A glutamate stands out at this site: it sits in a loop of the target, a nitroreductase family deazaflavin-dependent oxidoreductase, and both chains of an antibody Fv meet around it. Every structure and outcome here is a model's prediction, with nothing measured at the bench.

Target: MPMPKWWGHVNKRVFNPLTMALGKSPVLIHVGRVSGATYRTPLDAHPVDGGYLFILVYGSGSDWVRNVLAAGGARLRVDGREVELAAPRLLGEAEAFRALSEEVTRPPRLLRITEFLRMDLVTA

Starting antibody: VH: EVQLVESGGGLVQPGGSLRLSCAASGFSVSDYAIHWVRKAPGKGLEWVARINLMQGSIRYADSVKGRFTISADTSKNTAYLQMNSLRAEDTAVYYCSRPLSTSQPALAYWGQGTLVTVSS VL: DIQMTQSPSSLSASVGDRVTITCRASQDIEIYLAWYQEKPGKAPKLLIYSATTLQSGVPSRFSGSRSGTDFTLTISSLQPEDFATYYCQQSKKSPLTFGQGTKVEIK

Antibody residues are marked HC (heavy chain) or LC (light chain) and numbered sequentially along each chain; unmarked residues are the target's. Our glutamate, Glu103, starts out salt-bridged to HC Arg50, with HC Pro105 and LC Leu96 against it. Each trial is compared with the parent, the best design so far.

## Trial 1: LC 92

Does LC lysine 92 to glutamine gain or lose affinity? It is predicted to lose affinity.

This CDR-L3 lysine hydrogen-bonds to the backbone of Arg98 and Leu100 and rests against Leu100. Glutamine keeps only the main-chain bonds to Ser101 and Glu102. A long, positive side chain probably suits the carbonyls exposed where the target's helix ends.

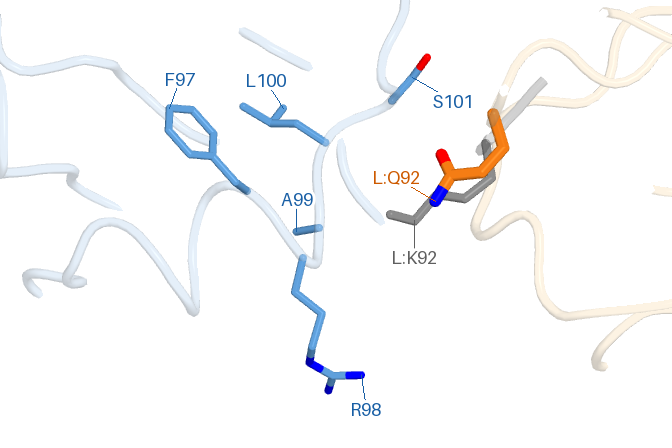
LC lysine 92 (gray) to glutamine (orange), with target residues Phe97 to Ser101 in blue. In every panel, a dashed line is a polar contact in that particular model; only those that persist from model to model count as bonds in the text.

## Trial 2: HC 55 and LC 96

Which binds more strongly, the parent or a variant with HC glutamine 55 to aspartate and LC leucine 96 to isoleucine? The variant appears stronger in the model and becomes the parent.

In CDR-H2, aspartate stays against Thr105 and exchanges packing on Arg106 for a hydrogen bond to its backbone. Isoleucine touches Glu103 as leucine did. The new bond may help, but other contacts shift too, and neither edit is tested alone.

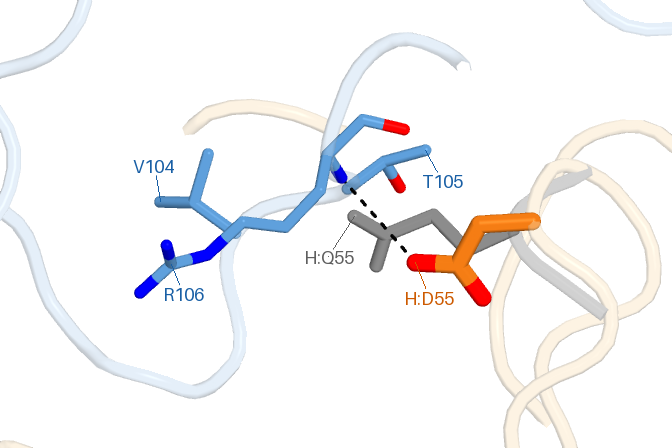
HC glutamine 55 to aspartate near Thr105 and Arg106, with the old binder overlaid on the new pose.

## Trial 3: HC 102

Does HC threonine 102 to valine improve binding? Yes, predicted binding improves, and the edit is carried forward.

The parent's CDR-H3 threonine lies against Arg13; valine reaches Asp44 as well. Replacing a hydroxyl with a methyl hardly alters size, so this spot may prefer a nonpolar surface.

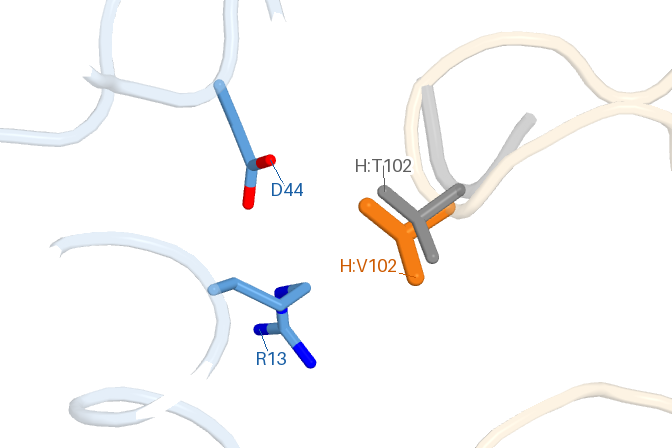
HC threonine 102 to valine, beside Arg13 and Asp44.

## Trial 4: HC 54

How does the antibody bind with HC methionine 54 to glutamine? More weakly than the parent, the model predicts.

This CDR-H2 methionine spans His9 and Thr105. Glutamine leaves both for Val10, and the salt bridge from LC Lys93 to Glu102 disappears. A polar amide seems a poor substitute for a greasy side chain here.

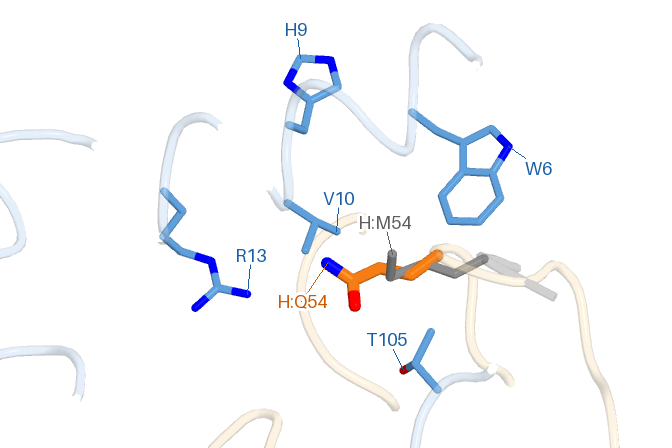
HC methionine 54 to glutamine, with His9, Val10 and Thr105.

## Trial 5: HC 31 and LC 31

Is HC aspartate 31 to glutamate with LC isoleucine 31 to valine worth making for tighter binding? No, it is expected to bind worse.

In CDR-H1, glutamate gives up a hydrogen bond to His9 and leans on Arg13. In CDR-L1, the smaller valine still covers Pro47 and Val48 but no longer reaches Asp49. Either loss could be responsible.

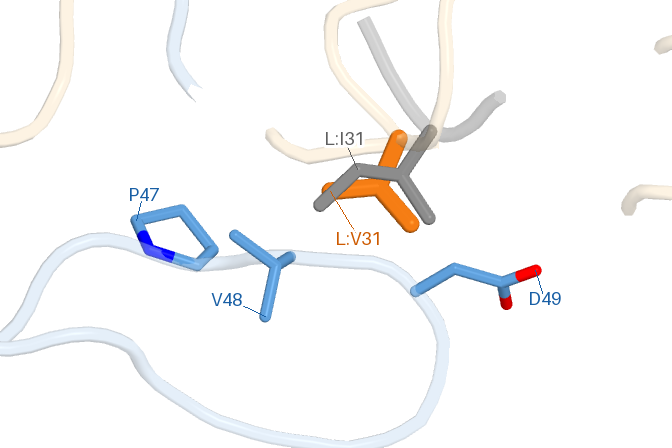
LC isoleucine 31 to valine, alongside Pro47, Val48 and Asp49.

## Trial 6: HC 50 and LC 92

How would you rate HC arginine 50 to lysine with LC lysine 92 to asparagine? Most likely harmful, by the prediction.

HC Lys50 preserves the salt bridge to Glu103, while LC Asn92 drops the bonds to the Arg98 and Leu100 backbone. The echo of trial 1 casts suspicion on the LC edit without clearing its partner.

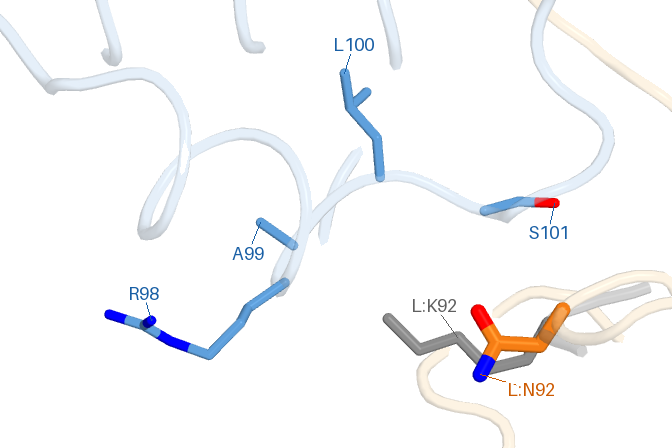
LC lysine 92 to asparagine, next to Arg98 through Ser101.

## Trial 7: HC 54 and HC 102

Is affinity gained or lost with HC methionine 54 to asparagine and HC valine 102 to threonine? Computed affinity falls.

Asparagine keeps Thr105 but loses His9. Threonine leaves Arg13 and Asp44 for Thr105, where it makes a main-chain hydrogen bond. Both edits add polarity where trials 3 and 4 suggest it is unwelcome.

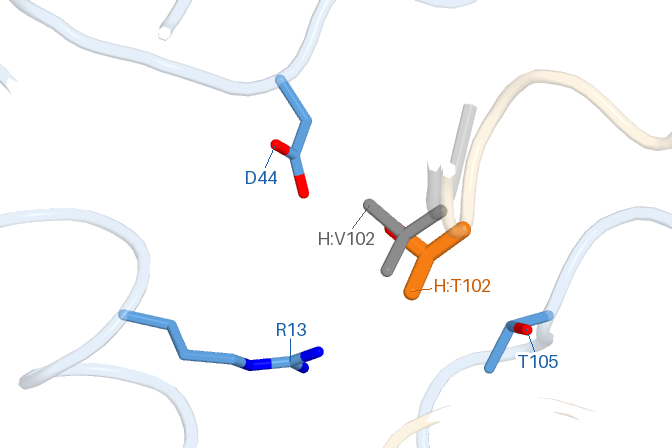
HC valine 102 to threonine, with Arg13, Asp44 and Thr105.

## Trial 8: LC 31 and LC 32

Which holds the target better, the parent or LC isoleucine 31 to tyrosine with LC tyrosine 32 to phenylalanine? The parent is predicted to bind more strongly.

LC Tyr31 retains Asp49 but loses Pro47 and Val48. LC Phe32 touches Pro47 and Ser101 yet, lacking a hydroxyl, cannot bond to the Pro47 and Ala99 backbone. Both changes plausibly loosen CDR-L1's hold.

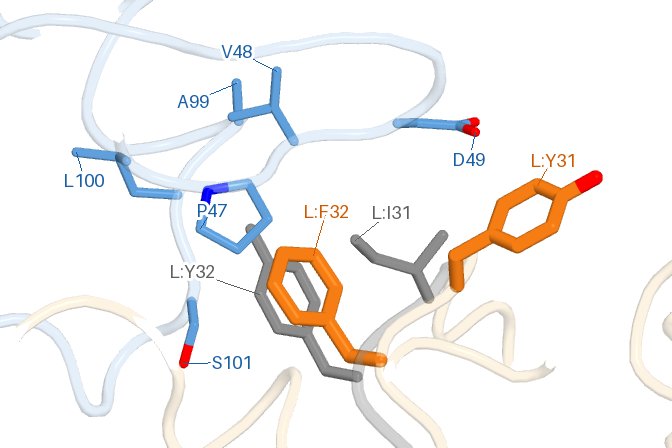
LC isoleucine 31 to tyrosine and LC tyrosine 32 to phenylalanine, with Pro47, Asp49, Ala99 and Ser101.

## Trial 9: HC 103

Is binding improved by HC serine 103 to threonine? No, modelled binding is on a par, so the parent stays.

Serine in CDR-H3 touches His46. Threonine adds Asp44 and Ala45, including a hydrogen bond to the Ala45 backbone. The contacts do not explain why this brings no advantage.

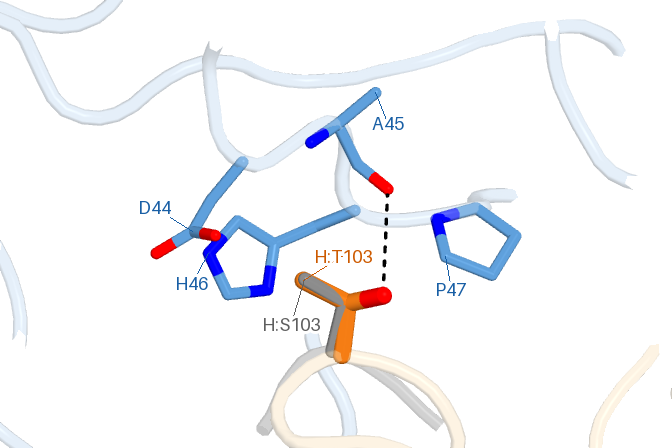
HC serine 103 to threonine, beside Asp44, Ala45 and His46.

## Trial 10: HC 103 and LC 94

How does binding compare after HC serine 103 to tyrosine and LC serine 94 to asparagine? It is predicted to be much like the parent's, and neither edit is kept.

Tyrosine spreads across Pro26 and Asp44 to Pro47, hydrogen-bonding to Asp44. However, asparagine in CDR-L3 loses serine's bond to Glu103, and LC Tyr49 releases Asp79. Gains and losses may cancel.

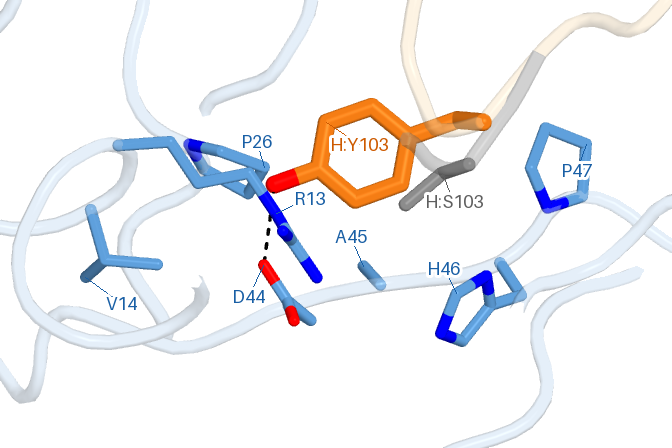
HC serine 103 to tyrosine, with Pro26 and Asp44 through Pro47.

## Trial 11: LC 32 and LC 50

Would you synthesize LC tyrosine 32 to threonine with LC serine 50 to glutamine for a tighter binder? No, the model expects worse binding.

Threonine merely grazes Ser101, whereas tyrosine lay against Leu100 and Ser101 and bonded to Pro47 and Ala99. Glutamine in CDR-L2 makes fuller contact with Pro47, apparently too little to compensate.

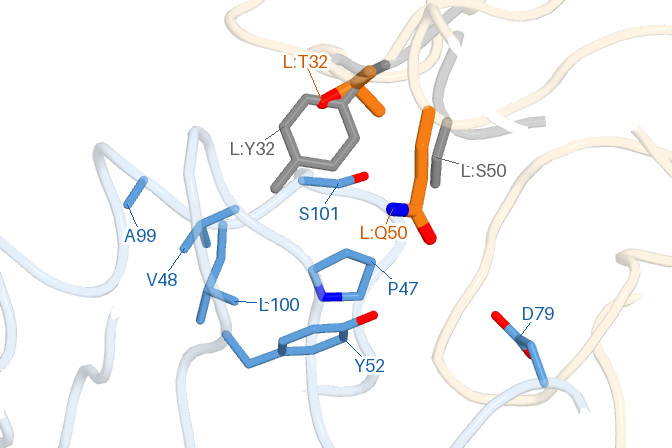
LC tyrosine 32 to threonine and LC serine 50 to glutamine, near Pro47 and Ala99 through Ser101.

## Trial 12: HC 31 and LC 91

What is your verdict on HC aspartate 31 to leucine with LC serine 91 to tyrosine? Most likely beneficial, the model says, and both edits join the parent.

Leucine loses aspartate's hold on His9 and finds no lasting partner. Tyrosine in CDR-L3 keeps the same main-chain bond to Ser101. These contacts do not account for the gain, and neither edit can be credited alone.

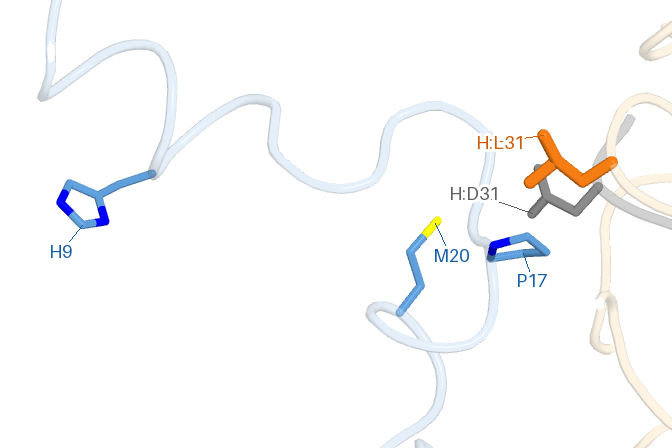
HC aspartate 31 to leucine, with His9, Pro17 and Met20.

## Trial 13: HC 32 and LC 91

Do HC tyrosine 32 to lysine and LC tyrosine 91 to tryptophan raise or lower affinity? They lower predicted affinity.

Neither residue at HC 32, in CDR-H1, touches the target consistently. Tryptophan keeps the bond to Ser101 and also presses against it, while LC Ser94 loses its bond to Glu103. The larger ring might disturb CDR-L3, but the cause is uncertain.

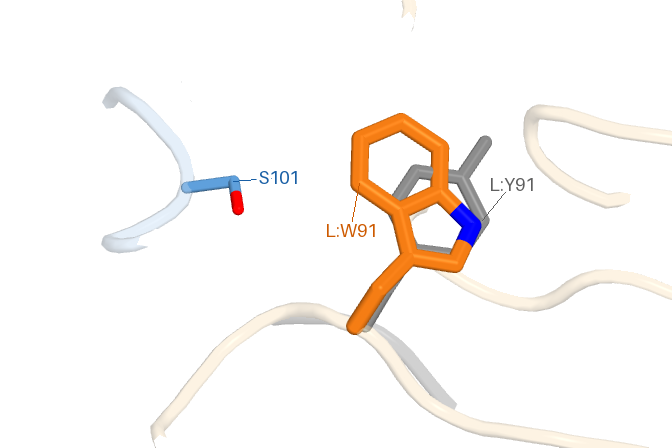
LC tyrosine 91 to tryptophan, beside Ser101.

## Trial 14: HC 31 and LC 96

Which is stronger, the parent or HC leucine 31 to phenylalanine with LC isoleucine 96 to glutamine? Neither; they look equivalent in the model, and the parent stands.

Phenylalanine reaches His9, which leucine did not. Glutamine stays against Glu103 and adds a hydrogen bond, but LC Ser94 loses its own, perhaps an even exchange.

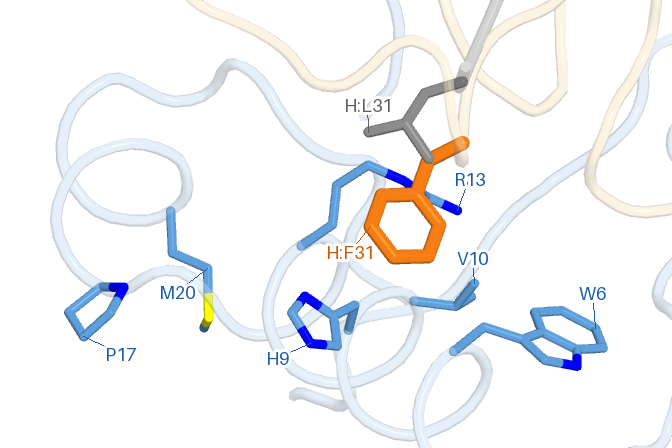
HC leucine 31 to phenylalanine, with Trp6, His9, Val10 and Arg13.

## Trial 15: LC 32

Does LC tyrosine 32 to aspartate improve binding? No, computed binding declines.

Aspartate only brushes Ala99 to Ser101 and makes neither of tyrosine's bonds to the Pro47 and Ala99 backbone. This edit isolates the position, supporting the inference from trials 8 and 11 that a hydroxyl-bearing ring suits it.

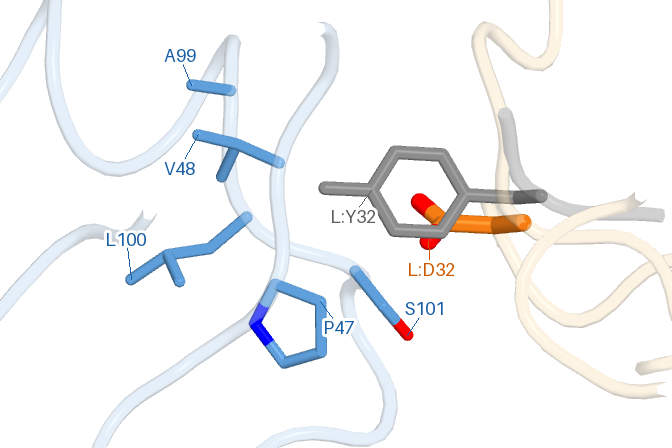
LC tyrosine 32 to aspartate, with Pro47 and Ala99 through Ser101.

## Trial 16: HC 54

How does HC methionine 54 to valine bind? About as the parent does, by prediction, so methionine stays.

Both side chains rest on Thr105. Since the glutamine and asparagine variants fared worse, albeit from an earlier parent, nonpolar character may matter more here than length.

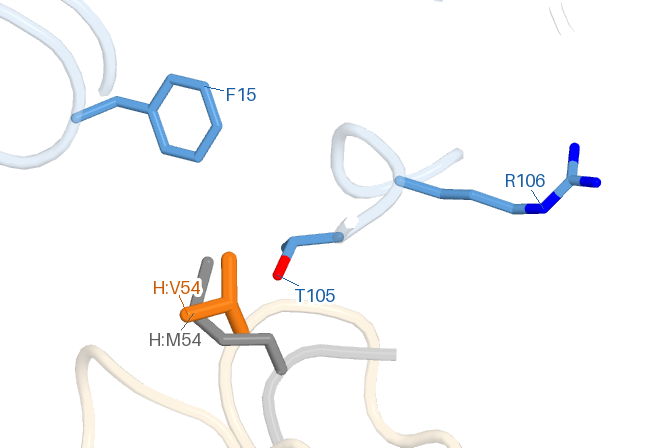
HC methionine 54 to valine, near Phe15, Thr105 and Arg106.

## What the target wants

The best design comes from trial 12 and is predicted to bind far better than the start. It carries HC Leu31, HC Asp55, HC Val102, LC Tyr91 and LC Ile96.

Final antibody: VH: EVQLVESGGGLVQPGGSLRLSCAASGFSVSLYAIHWVRKAPGKGLEWVARINLMDGSIRYADSVKGRFTISADTSKNTAYLQMNSLRAEDTAVYYCSRPLSVSQPALAYWGQGTLVTVSS VL: DIQMTQSPSSLSASVGDRVTITCRASQDIEIYLAWYQEKPGKAPKLLIYSATTLQSGVPSRFSGSRSGTDFTLTISSLQPEDFATYYCQQYKKSPITFGQGTKVEIK

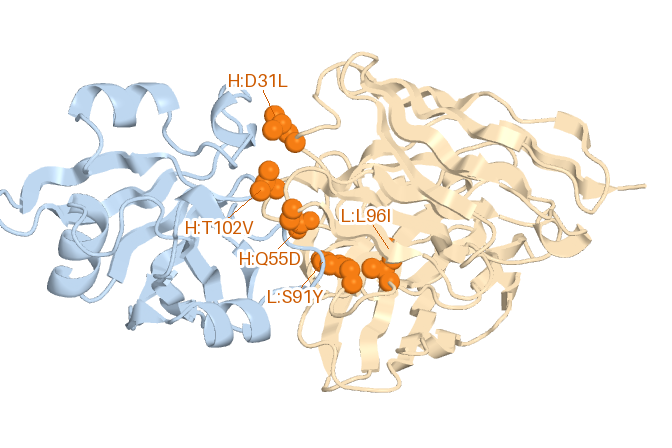
The final complex, with the target pale blue, the antibody pale orange and the changed side chains as orange spheres.

The predictions favor side chains that bond to the target's exposed backbone: LC Tyr32 linking Pro47 and Ala99, and LC Lys92 reaching Arg98 and Leu100. HC Asp55 does likewise at Arg106, though it arrived with a second edit. Glu103 keeps a positive partner at HC 50, a hydroxyl at LC 94 and an aliphatic neighbor at LC 96, while LC Ile31 covers Pro47 to Asp49.

They also favor nonpolar residues at HC 54 and HC 102, although HC Val102 shows no steady contact in the final complex. HC Leu31 and LC Tyr91 help as a pair, for reasons unclear. The model argues against amides at HC 54 or LC 92 and against replacing LC Tyr32, and it shows no reward for extra bulk at HC 103.